# Substitutions in a minibinder against a DinB superfamily protein

The target was a DinB superfamily protein from Bacillales.

Target sequence: MNFSKKDVLLDQLAACHNDLSWFPTFLDSVQGLTAEQAVWRKDDSSHSIWQLVNHLTYWNQKWMSYFINNEVFAGIGTDNKSTFVIKEEINEESWRAAVNKLDAAYIEFRNVLADSPDSKLDTLIPNYPGDCPWWGAISNLCTHNAYHIGQIVFIRKQQGWHIE

Starting minibinder sequence: PPPIELTPAQEKLLRNIVANYFQALKNADDSDGDMALTAAQYLELVEKFKRENPGSEAAVEAMFAIVEAEQ

Folding the sequences together gives this model.
């Protein structure tokens, strides 16, 4: 019985997104939060949950676009600090939209990955350092998802905003 | 190797690498989940570009000057 690299990556994306495994998914991690809770931050050196959600949306959409286009350098590079900015008005509708945007980004990326040829994952990313195949970059994205979801869960626990 | 003129495709690639290098320098103190390449990794790509395009060294230096001036 052989499982592909695609199977592993889809399983990890699902675990981060909405398919509970060993830790809360993204959807679990934001469940029941108000916009006021989401925008709260301890100090200027830390990020709010809303900022973390925007940052995750940015990178999941960006790496999906890279994967689809088979091209990493489609323009001027990212100011990473800007990926955390909340540009929306602070209200419940905007918060729900931010959550829905990341939810949609996960759905879309999982579909793109599922529909891609298995062999693409073993090809090298064009003009990328270290001879990195696409499976390596997507694996790093899955780790990045888990890393920030962990931060979201940690903030909730510190504040007493327990996940049900 | 003798100096070469870059093709439009080579110039676009080089400009993107160098522009991203300067952006990565601005990100230098951000340790919180940056999925972008580091400045050192972009310099690695510049060195690869020079190896793959012998004679491009002067064009590479010019591109750094151009993009730096645009900051």
């Amino acid at each position: 019985m052989n499982f592909s690299k695609k199977d592993v990556l889809l399983d990890q994306l699902a675990a981060c997104h909405n398919d509970l495994s060993w830790f809360p998914t993204f959807l679990d991690s934001v469940q029941g939060l108000t916009a006021e809770q989401a925008v709260w931050r301890k100090d200027d050196s830390s990020h709010s949950i809303w900022q973390l959600v925007n940052h995750l949306t940015y990178w999941n959409q960006k790496w999906m676009s890279y994967f689809i286009n088979n091209e990493v350098f489609a323009g001027i590079g990212t100011d990473n600090k800007s990926t955390f900015v909340i540009k929306e008005e602070i209200n419940e509708e905007s918060w729900r939209a931010a959550v829905n945007k990341l939810d949609a980004a996960y759905i879309e990326f999982r579909n793109v990955l599922a529909d891609s040829p298995d062999s693409k994952l073993d090809t090298l990313i064009p003009n990328y350092p270290g001879d990195c195949p696409w499976w390596g970059a997507i694996s790093n994205l899955c780790t990045h998802n888990a890393y920030h979801i962990g931060q979201i869960v940690f903030i909730r626990k510190q504040q007493g905003w327990h996940i049900e | 190797p003798p100096p070469i003129e870059l093709t439009p495709a080579q110039e676009k690639l080089l400009r993107n690498i160098v522009a991203n290098y300067f952006q990565a320098l601005k990100n230098a103190d951000d340790s919180d989940g940056d999925m972008a390449l580091t400045a050192a990794q972009y310099l690695e790509l510049v060195e690869k570009f020079k190896r793959e395009n012998p004679g491009s060294e002067a064009a590479v230096e010019a591109m750094f000057a151009i993009v730096e001036a645009e900051q």

Nothing was measured at the bench: all structures and effects on binding were computed.

## Trial 1. Y42I

In the starting design, which served as the first reference, Tyr42 of the binder's second helix lay against target Phe73. Predicted binding was much stronger with Y42I, and this variant became the reference.

Ile42 itself had no lasting contact with the target. In the binder's first helix, however, Ile17 now met Phe73, while Asn16 reached target Gly75 and hydrogen-bonded to the Ala74 backbone. Binder Asn20 lost its bond to target Gly77, and binder Asn27 its contact with Asp79. Removing the bulky ring may have let the target loop carrying Phe73 settle against the first helix.

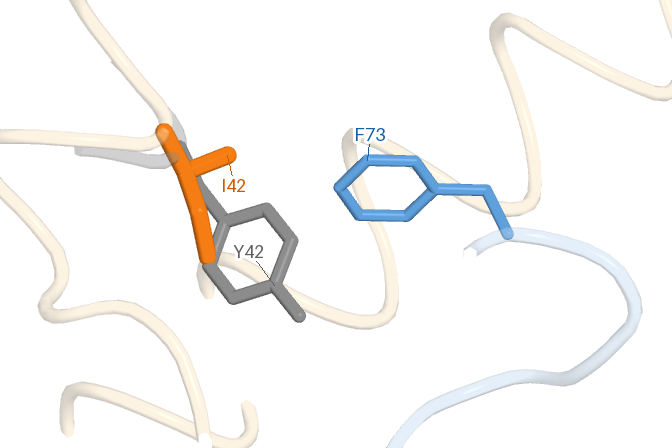
Y42I beside target Phe73, with the old side chain in gray, the new one in orange and the target in blue. Throughout, dashed lines are the polar contacts of just the one model drawn; the discussion ignores those that don't recur across predictions.

## Trial 2. N16H

Binder Asn16, in the first helix, hydrogen-bonded to the backbone of target Phe73 and Ala74 and touched Phe73 and Gly75. The N16H variant underperformed in silico and was set aside.

His16 contacted Phe73, Ala74 and Gly75 and kept the bond to Phe73, but not that to Ala74. The imidazole may have fitted this stretch of backbone less well than the amide, although the missing bond alone need not have caused the decline.

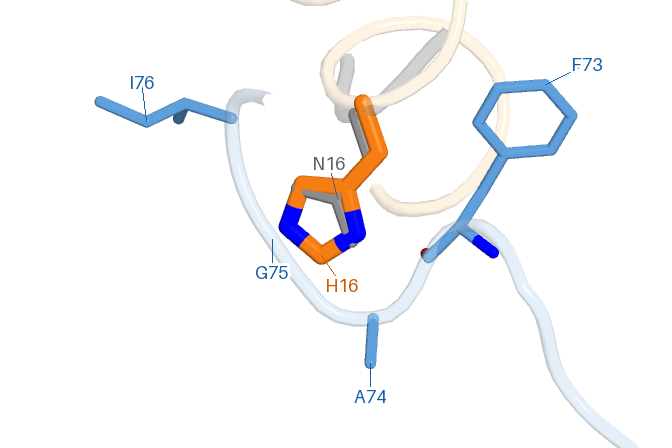
N16H with target Phe73, Ala74, Gly75 and Ile76.

## Trial 3. L37W

Leu37, in the binder loop between the first and second helices, rested against target Phe73, Tyr128 and Pro129. L37W was predicted to be very harmful, so leucine stayed.

Trp37 kept those partners, reached target Trp63 and Val72, and hydrogen-bonded to Tyr128. Meanwhile, Phe73 lost binder Ile17 and met binder Ile42. The large indole probably disturbed the fit around Phe73, at a cost its added contacts did not repay.

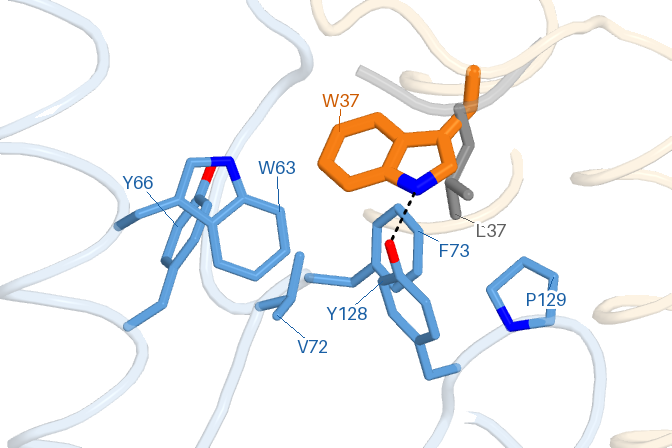
L37W among target Trp63, Tyr66, Val72, Phe73, Tyr128 and Pro129.

## Trial 4. G33W

Gly33 of the binder loop only grazed target His55, His144, Tyr147 and His148 in the reference. With G33W, predicted binding was weaker, and the substitution was dropped.

Trp33 no longer approached those residues and merely brushed target Asn80, while binder Asp30 gained a contact with target Lys81. The loop seemingly shifted to accommodate a very large side chain that found no pocket.

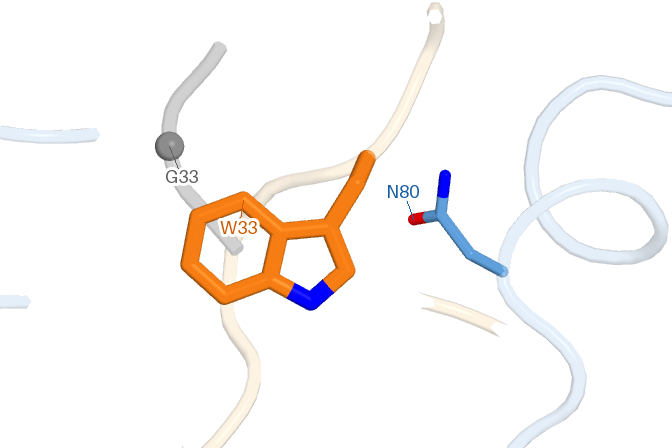
G33W near target Asn80, with the old binder superimposed on the new pose.

## Trial 5. L45V

From the binder's second helix, Leu45 touched target Phe73, Asn127, Tyr128 and Pro129. The L45V variant outperformed the reference in silico and replaced it.

Val45 retained the same partners, and neighbouring binder Glu44 gained a hydrogen bond to the backbone of target Gly130. A shorter hydrophobic side chain plausibly allowed the helix to sit closer to this target loop while still covering its nonpolar surface.

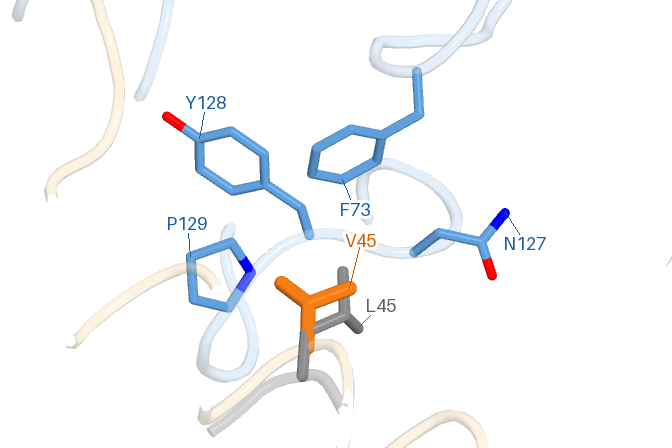
L45V with target Phe73, Asn127, Tyr128 and Pro129.

## Trial 6. Q41I

Binder Gln41, also in the second helix, leaned on target Pro129. Q41I was predicted to be harmful and was not retained.

Ile41 still touched Pro129, but binder Leu37 and Glu44 no longer did, and Glu44 lost its bond to target Gly130. Isoleucine branches close to the backbone and may have held the target loop away from these neighbours, whereas flexible glutamine could make room.

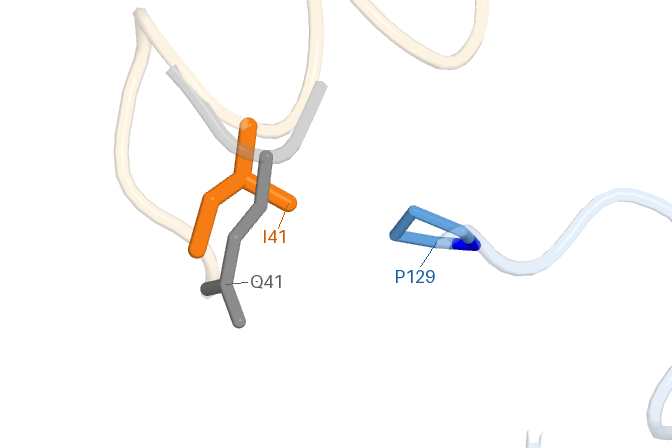
Q41I beside target Pro129.

## Trial 7. Q41F

Q41F placed an aromatic ring at the same binder position, where glutamine contacted target Pro129. Predicted binding was much weaker, and the reference stood.

Phe41 touched target Tyr128 as well as Pro129, and binder Lys48 also met Tyr128. Again Leu37 lost Pro129 and Glu44 lost its bond to Gly130, and this time the backbone of binder Gly33 also lost a bond to target His144. Together with Q41I, this suggested that hydrophobic bulk here displaced the surrounding contacts.

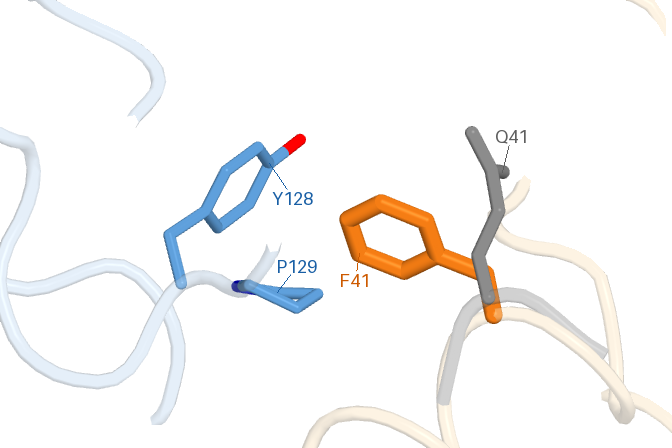
Q41F with target Tyr128 and Pro129.

## Trial 8. A19L

Ala19, in the binder's first helix, contacted target Ile76. A19L was predicted to be harmless but offered no advantage, so alanine remained.

Leu19 likewise touched only Ile76. Binder Asn16 lost its bond to target Ala74, and a hydrogen bond between the backbones of binder Asn20 and target Ile76 disappeared. Any benefit of a larger hydrophobic surface may have been offset by looser backbone pairing.

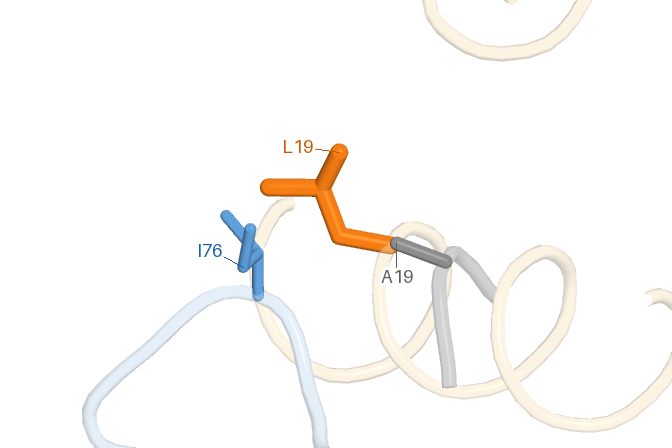
A19L beside target Ile76.

## Trial 9. N16Y

N16Y replaced the binder amide that bonded to the backbone of target Phe73 and Ala74 and lay against Phe73 and Gly75. Predicted binding was essentially unchanged, and Asn16 was kept.

Tyr16 covered Phe73, Ala74 and Gly75 without hydrogen-bonding to them, and the backbone bond between binder Asn20 and target Ile76 was lost. The broad ring perhaps compensated through surface contact in a way the smaller histidine could not. The contacts alone did not explain why tyrosine fared better than histidine.

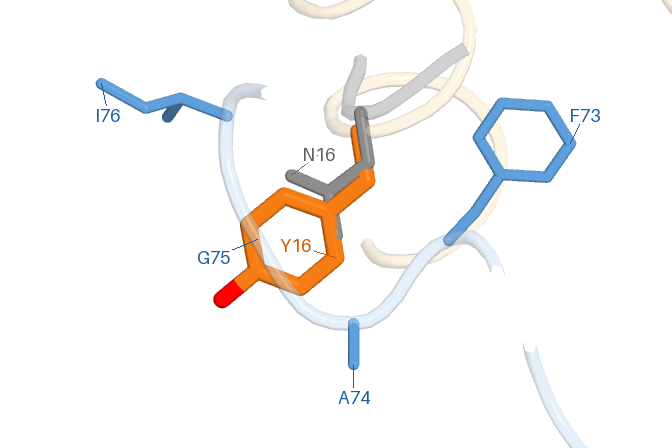
N16Y with target Phe73, Ala74, Gly75 and Ile76.

## Trial 10. L37I

Binder Leu37, in contact with target Phe73, Tyr128 and Pro129, was exchanged for its isomer. L37I performed about as well as the reference in silico and was not adopted.

Ile37 held Phe73 and Tyr128 but released Pro129. Elsewhere in the binder loop, Asp34 left target Asn80 and bonded to His55 and His144, and Asp30 met target Lys81. Bonds from binder Asp32 to His47 and from binder Gly33 to His144 were lost. An aliphatic side chain of equal size apparently fitted, with the polar exchanges roughly cancelling.

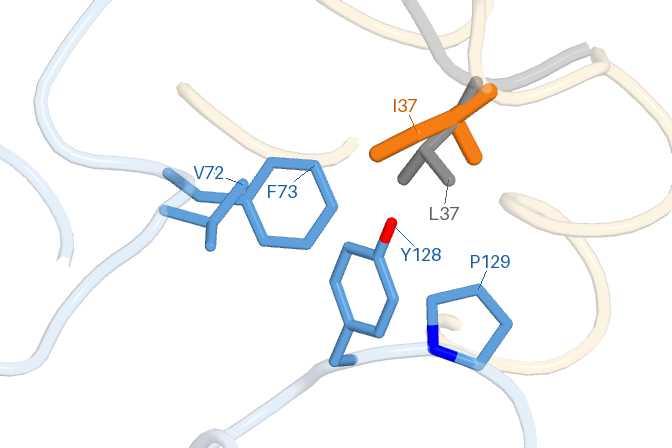
L37I with target Val72, Phe73, Tyr128 and Pro129.

## Trial 11. N27R

Asn27, late in the binder's first helix, hydrogen-bonded to the backbone of target Thr78 and Asn80. N27R was predicted to be neutral, leaving the reference in place.

Arg27 gave up those bonds and lay against target Asp79. Binder Asn20 and Gln23 gained bonds to the target Gly77 backbone, and the binder Asp32 backbone bonded to Asn80. Binder Asn16 lost target Gly75, while Ala19 and the Asn20 backbone lost target Ile76. A positive charge beside acidic Asp79 might have offset these losses, although no salt bridge was seen.

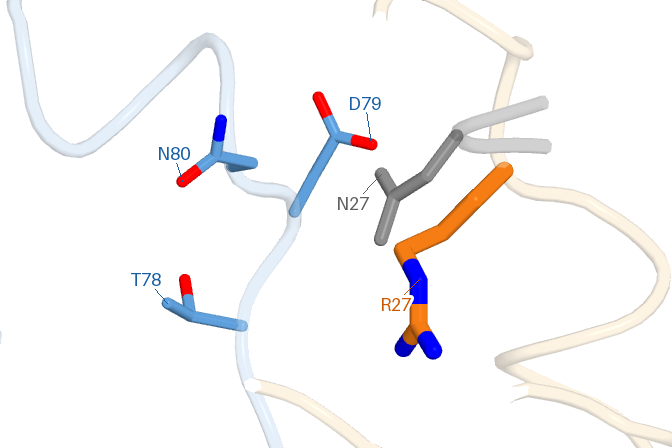
N27R with target Thr78, Asp79 and Asn80.

## Trial 12. A36I

Ala36 of the binder loop sat against Trp59, on a target helix. A36I left predicted binding about the same and was not carried forward.

Ile36 kept Trp59 and extended to target Thr78 and Asn80, with no changes elsewhere. Better coverage of the indole may have been balanced by pressing a nonpolar group against polar neighbours.

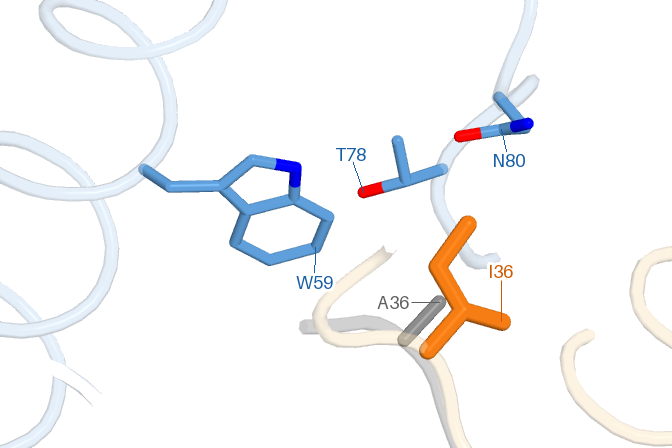
A36I with target Trp59, Thr78 and Asn80.

## Trial 13. G33H

In the current reference, the backbone of binder Gly33 hydrogen-bonded to target His55 and His144. The G33H variant roughly matched the reference in silico, and glycine was retained.

His33 made only glancing contact with target Asn80. Binder Asp34 left Asn80 and took over the bonds to His55 and His144, while binder Asp30 met Lys81 and binder Asp32 lost its bond to His47. This handover to Asp34, not seen with G33W, could explain why histidine was tolerated.

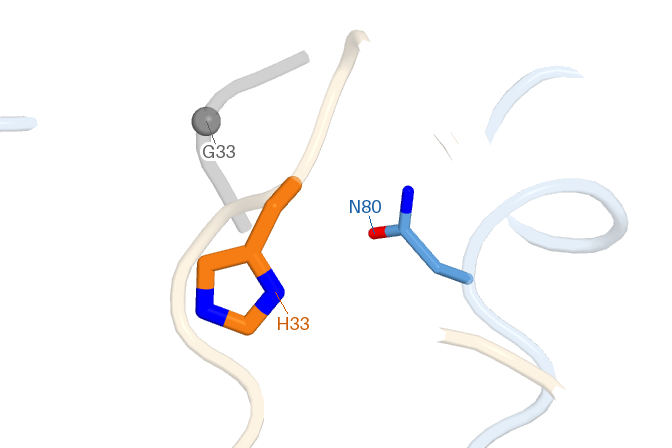
G33H near target Asn80, with the old binder superimposed on the new pose.

## Trial 14. A36V

A36V introduced a small branched side chain where binder Ala36 touched target Trp59. The substitution was predicted to be helpful and entered the reference.

Val36 contacted only Trp59, but the surrounding binder loop adjusted. Asp34 bonded to target His55, the Asp32 backbone bonded to target Asn80, and Asp30 met target Lys81. In exchange, Asp32 lost its bond to His47, Gly33 its bond to His144, and Asp34 its contact with Asn80. Valine probably filled the space beside the indole better than alanine, without reaching the polar residues that isoleucine met. Similar loop changes had accompanied neutral substitutions, so they were unlikely to be the whole cause.

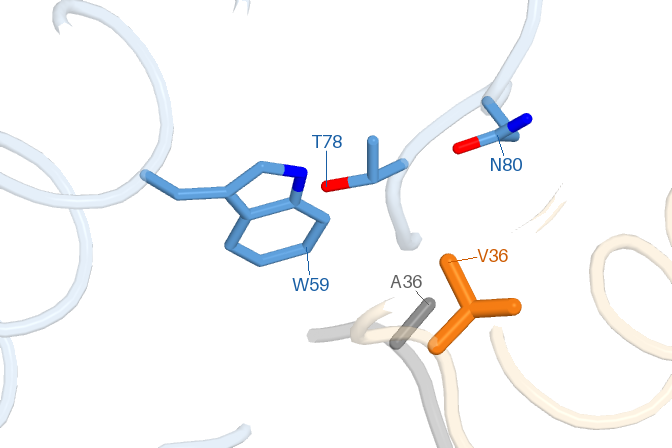
A36V with target Trp59, Thr78 and Asn80.

## Trial 15. N27M

Binder Asn27 still bonded to the backbone of target Thr78 and Asn80. The N27M variant underperformed in silico by a wide margin and was discarded.

Like arginine, Met27 rested on target Asp79, and binder Asn20 and Gln23 gained bonds to the Gly77 backbone. Binder Met35 also reached target Leu141. However, Gln23 lost Asp79, and the backbones of binder Asn20 and Asp32 lost their bonds to Ile76 and Asn80, respectively. Methionine offered neither asparagine's hydrogen bonding nor arginine's charge, a likely handicap on this polar surface, though N27R had been tested in a different reference.

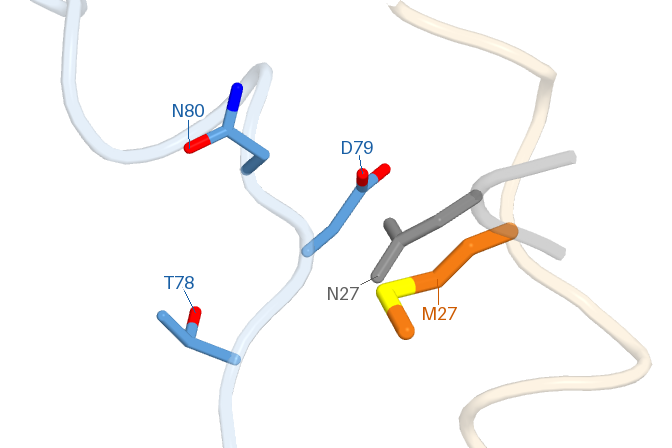
N27M with target Thr78, Asp79 and Asn80.

## Trial 16. A19W

A19W put an indole on the binder's first helix where Ala19 met target Ile76. It gave weaker predicted binding and was not kept.

Trp19 found no partner beyond Ile76. As with leucine, the backbone bond between binder Asn20 and Ile76 was lost, and binder Asp32 also lost its backbone bond to target Asn80. The site appeared to accept moderate enlargement, while tryptophan may have pushed the target loop too far out.

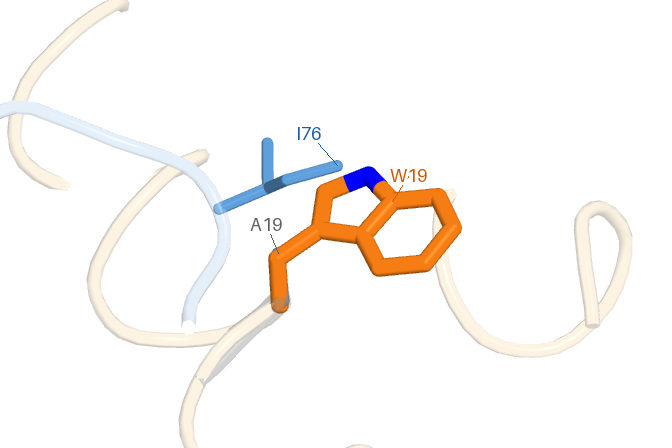
A19W beside target Ile76.

## Trial 17. V45L

V45L restored the original residue at binder position 45, where valine touched target Phe73, Asn127, Tyr128 and Pro129. The reversal was predicted to be harmful, so valine stayed.

Leu45 had the same partners, but binder Glu44 lost contact with Pro129. This agreed with Trial 5 and supported the inference that the longer side chain held the helix away from the target.

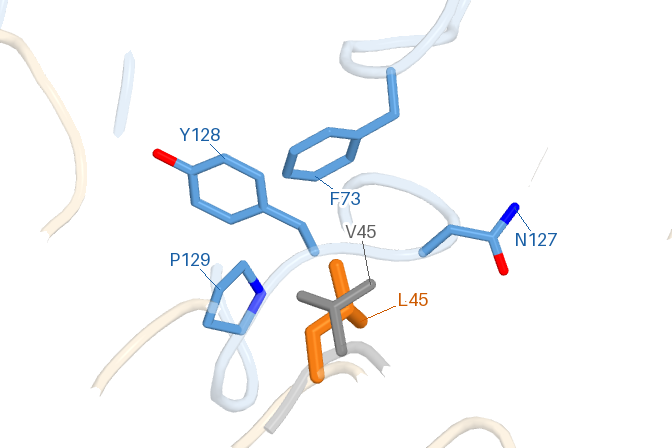
V45L with target Phe73, Asn127, Tyr128 and Pro129.

## The final design and what the predictions favored

The best design was the reference from Trial 14, carrying A36V, Y42I and L45V. Its predicted binding was much stronger than that of the starting design, and its interface was modelled with confidence.

Final sequence: PPPIELTPAQEKLLRNIVANYFQALKNADDSDGDMVLTAAQILEVVEKFKRENPGSEAAVEAMFAIVEAEQ

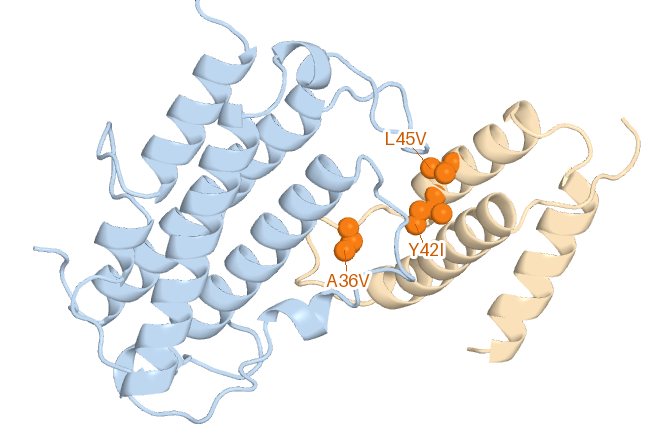
The final complex, with the target in pale blue, the binder in pale orange and the substituted side chains as orange spheres.

The predictions favored compact aliphatic side chains against the target's aromatic residues. Binder Ile17, Leu37 and Val45 surrounded target Phe73, with Leu37 and Val45 also covering Tyr128 and Pro129, while binder Met35 and Val36 lay against Trp59. Valine was the best residue tried at positions 36 and 45, either leucine or isoleucine served at 37, and isoleucine was preferred to tyrosine at 42 despite making no steady contact itself.

Polar residues carried much of the remaining modelled interface. Binder Asn16, Asn20 and Asn27 hydrogen-bonded along the target backbone from Phe73 to Asn80, and binder Asp34 engaged His55, His144 and His148. On the second helix, Gln41 and Glu44 met target Pro129, and Lys48 bonded to the backbone on either side of it. The predictions supported asparagine or tyrosine at 16, asparagine or arginine at 27, glycine or histidine at 33, and glutamine at 41.

They disfavored tryptophan at 19, 33 and 37, histidine at 16, methionine at 27, and isoleucine or phenylalanine at 41. Overall, they favored side chains just large enough to cover the target's nonpolar surfaces while leaving neighbouring hydrogen bonds within reach.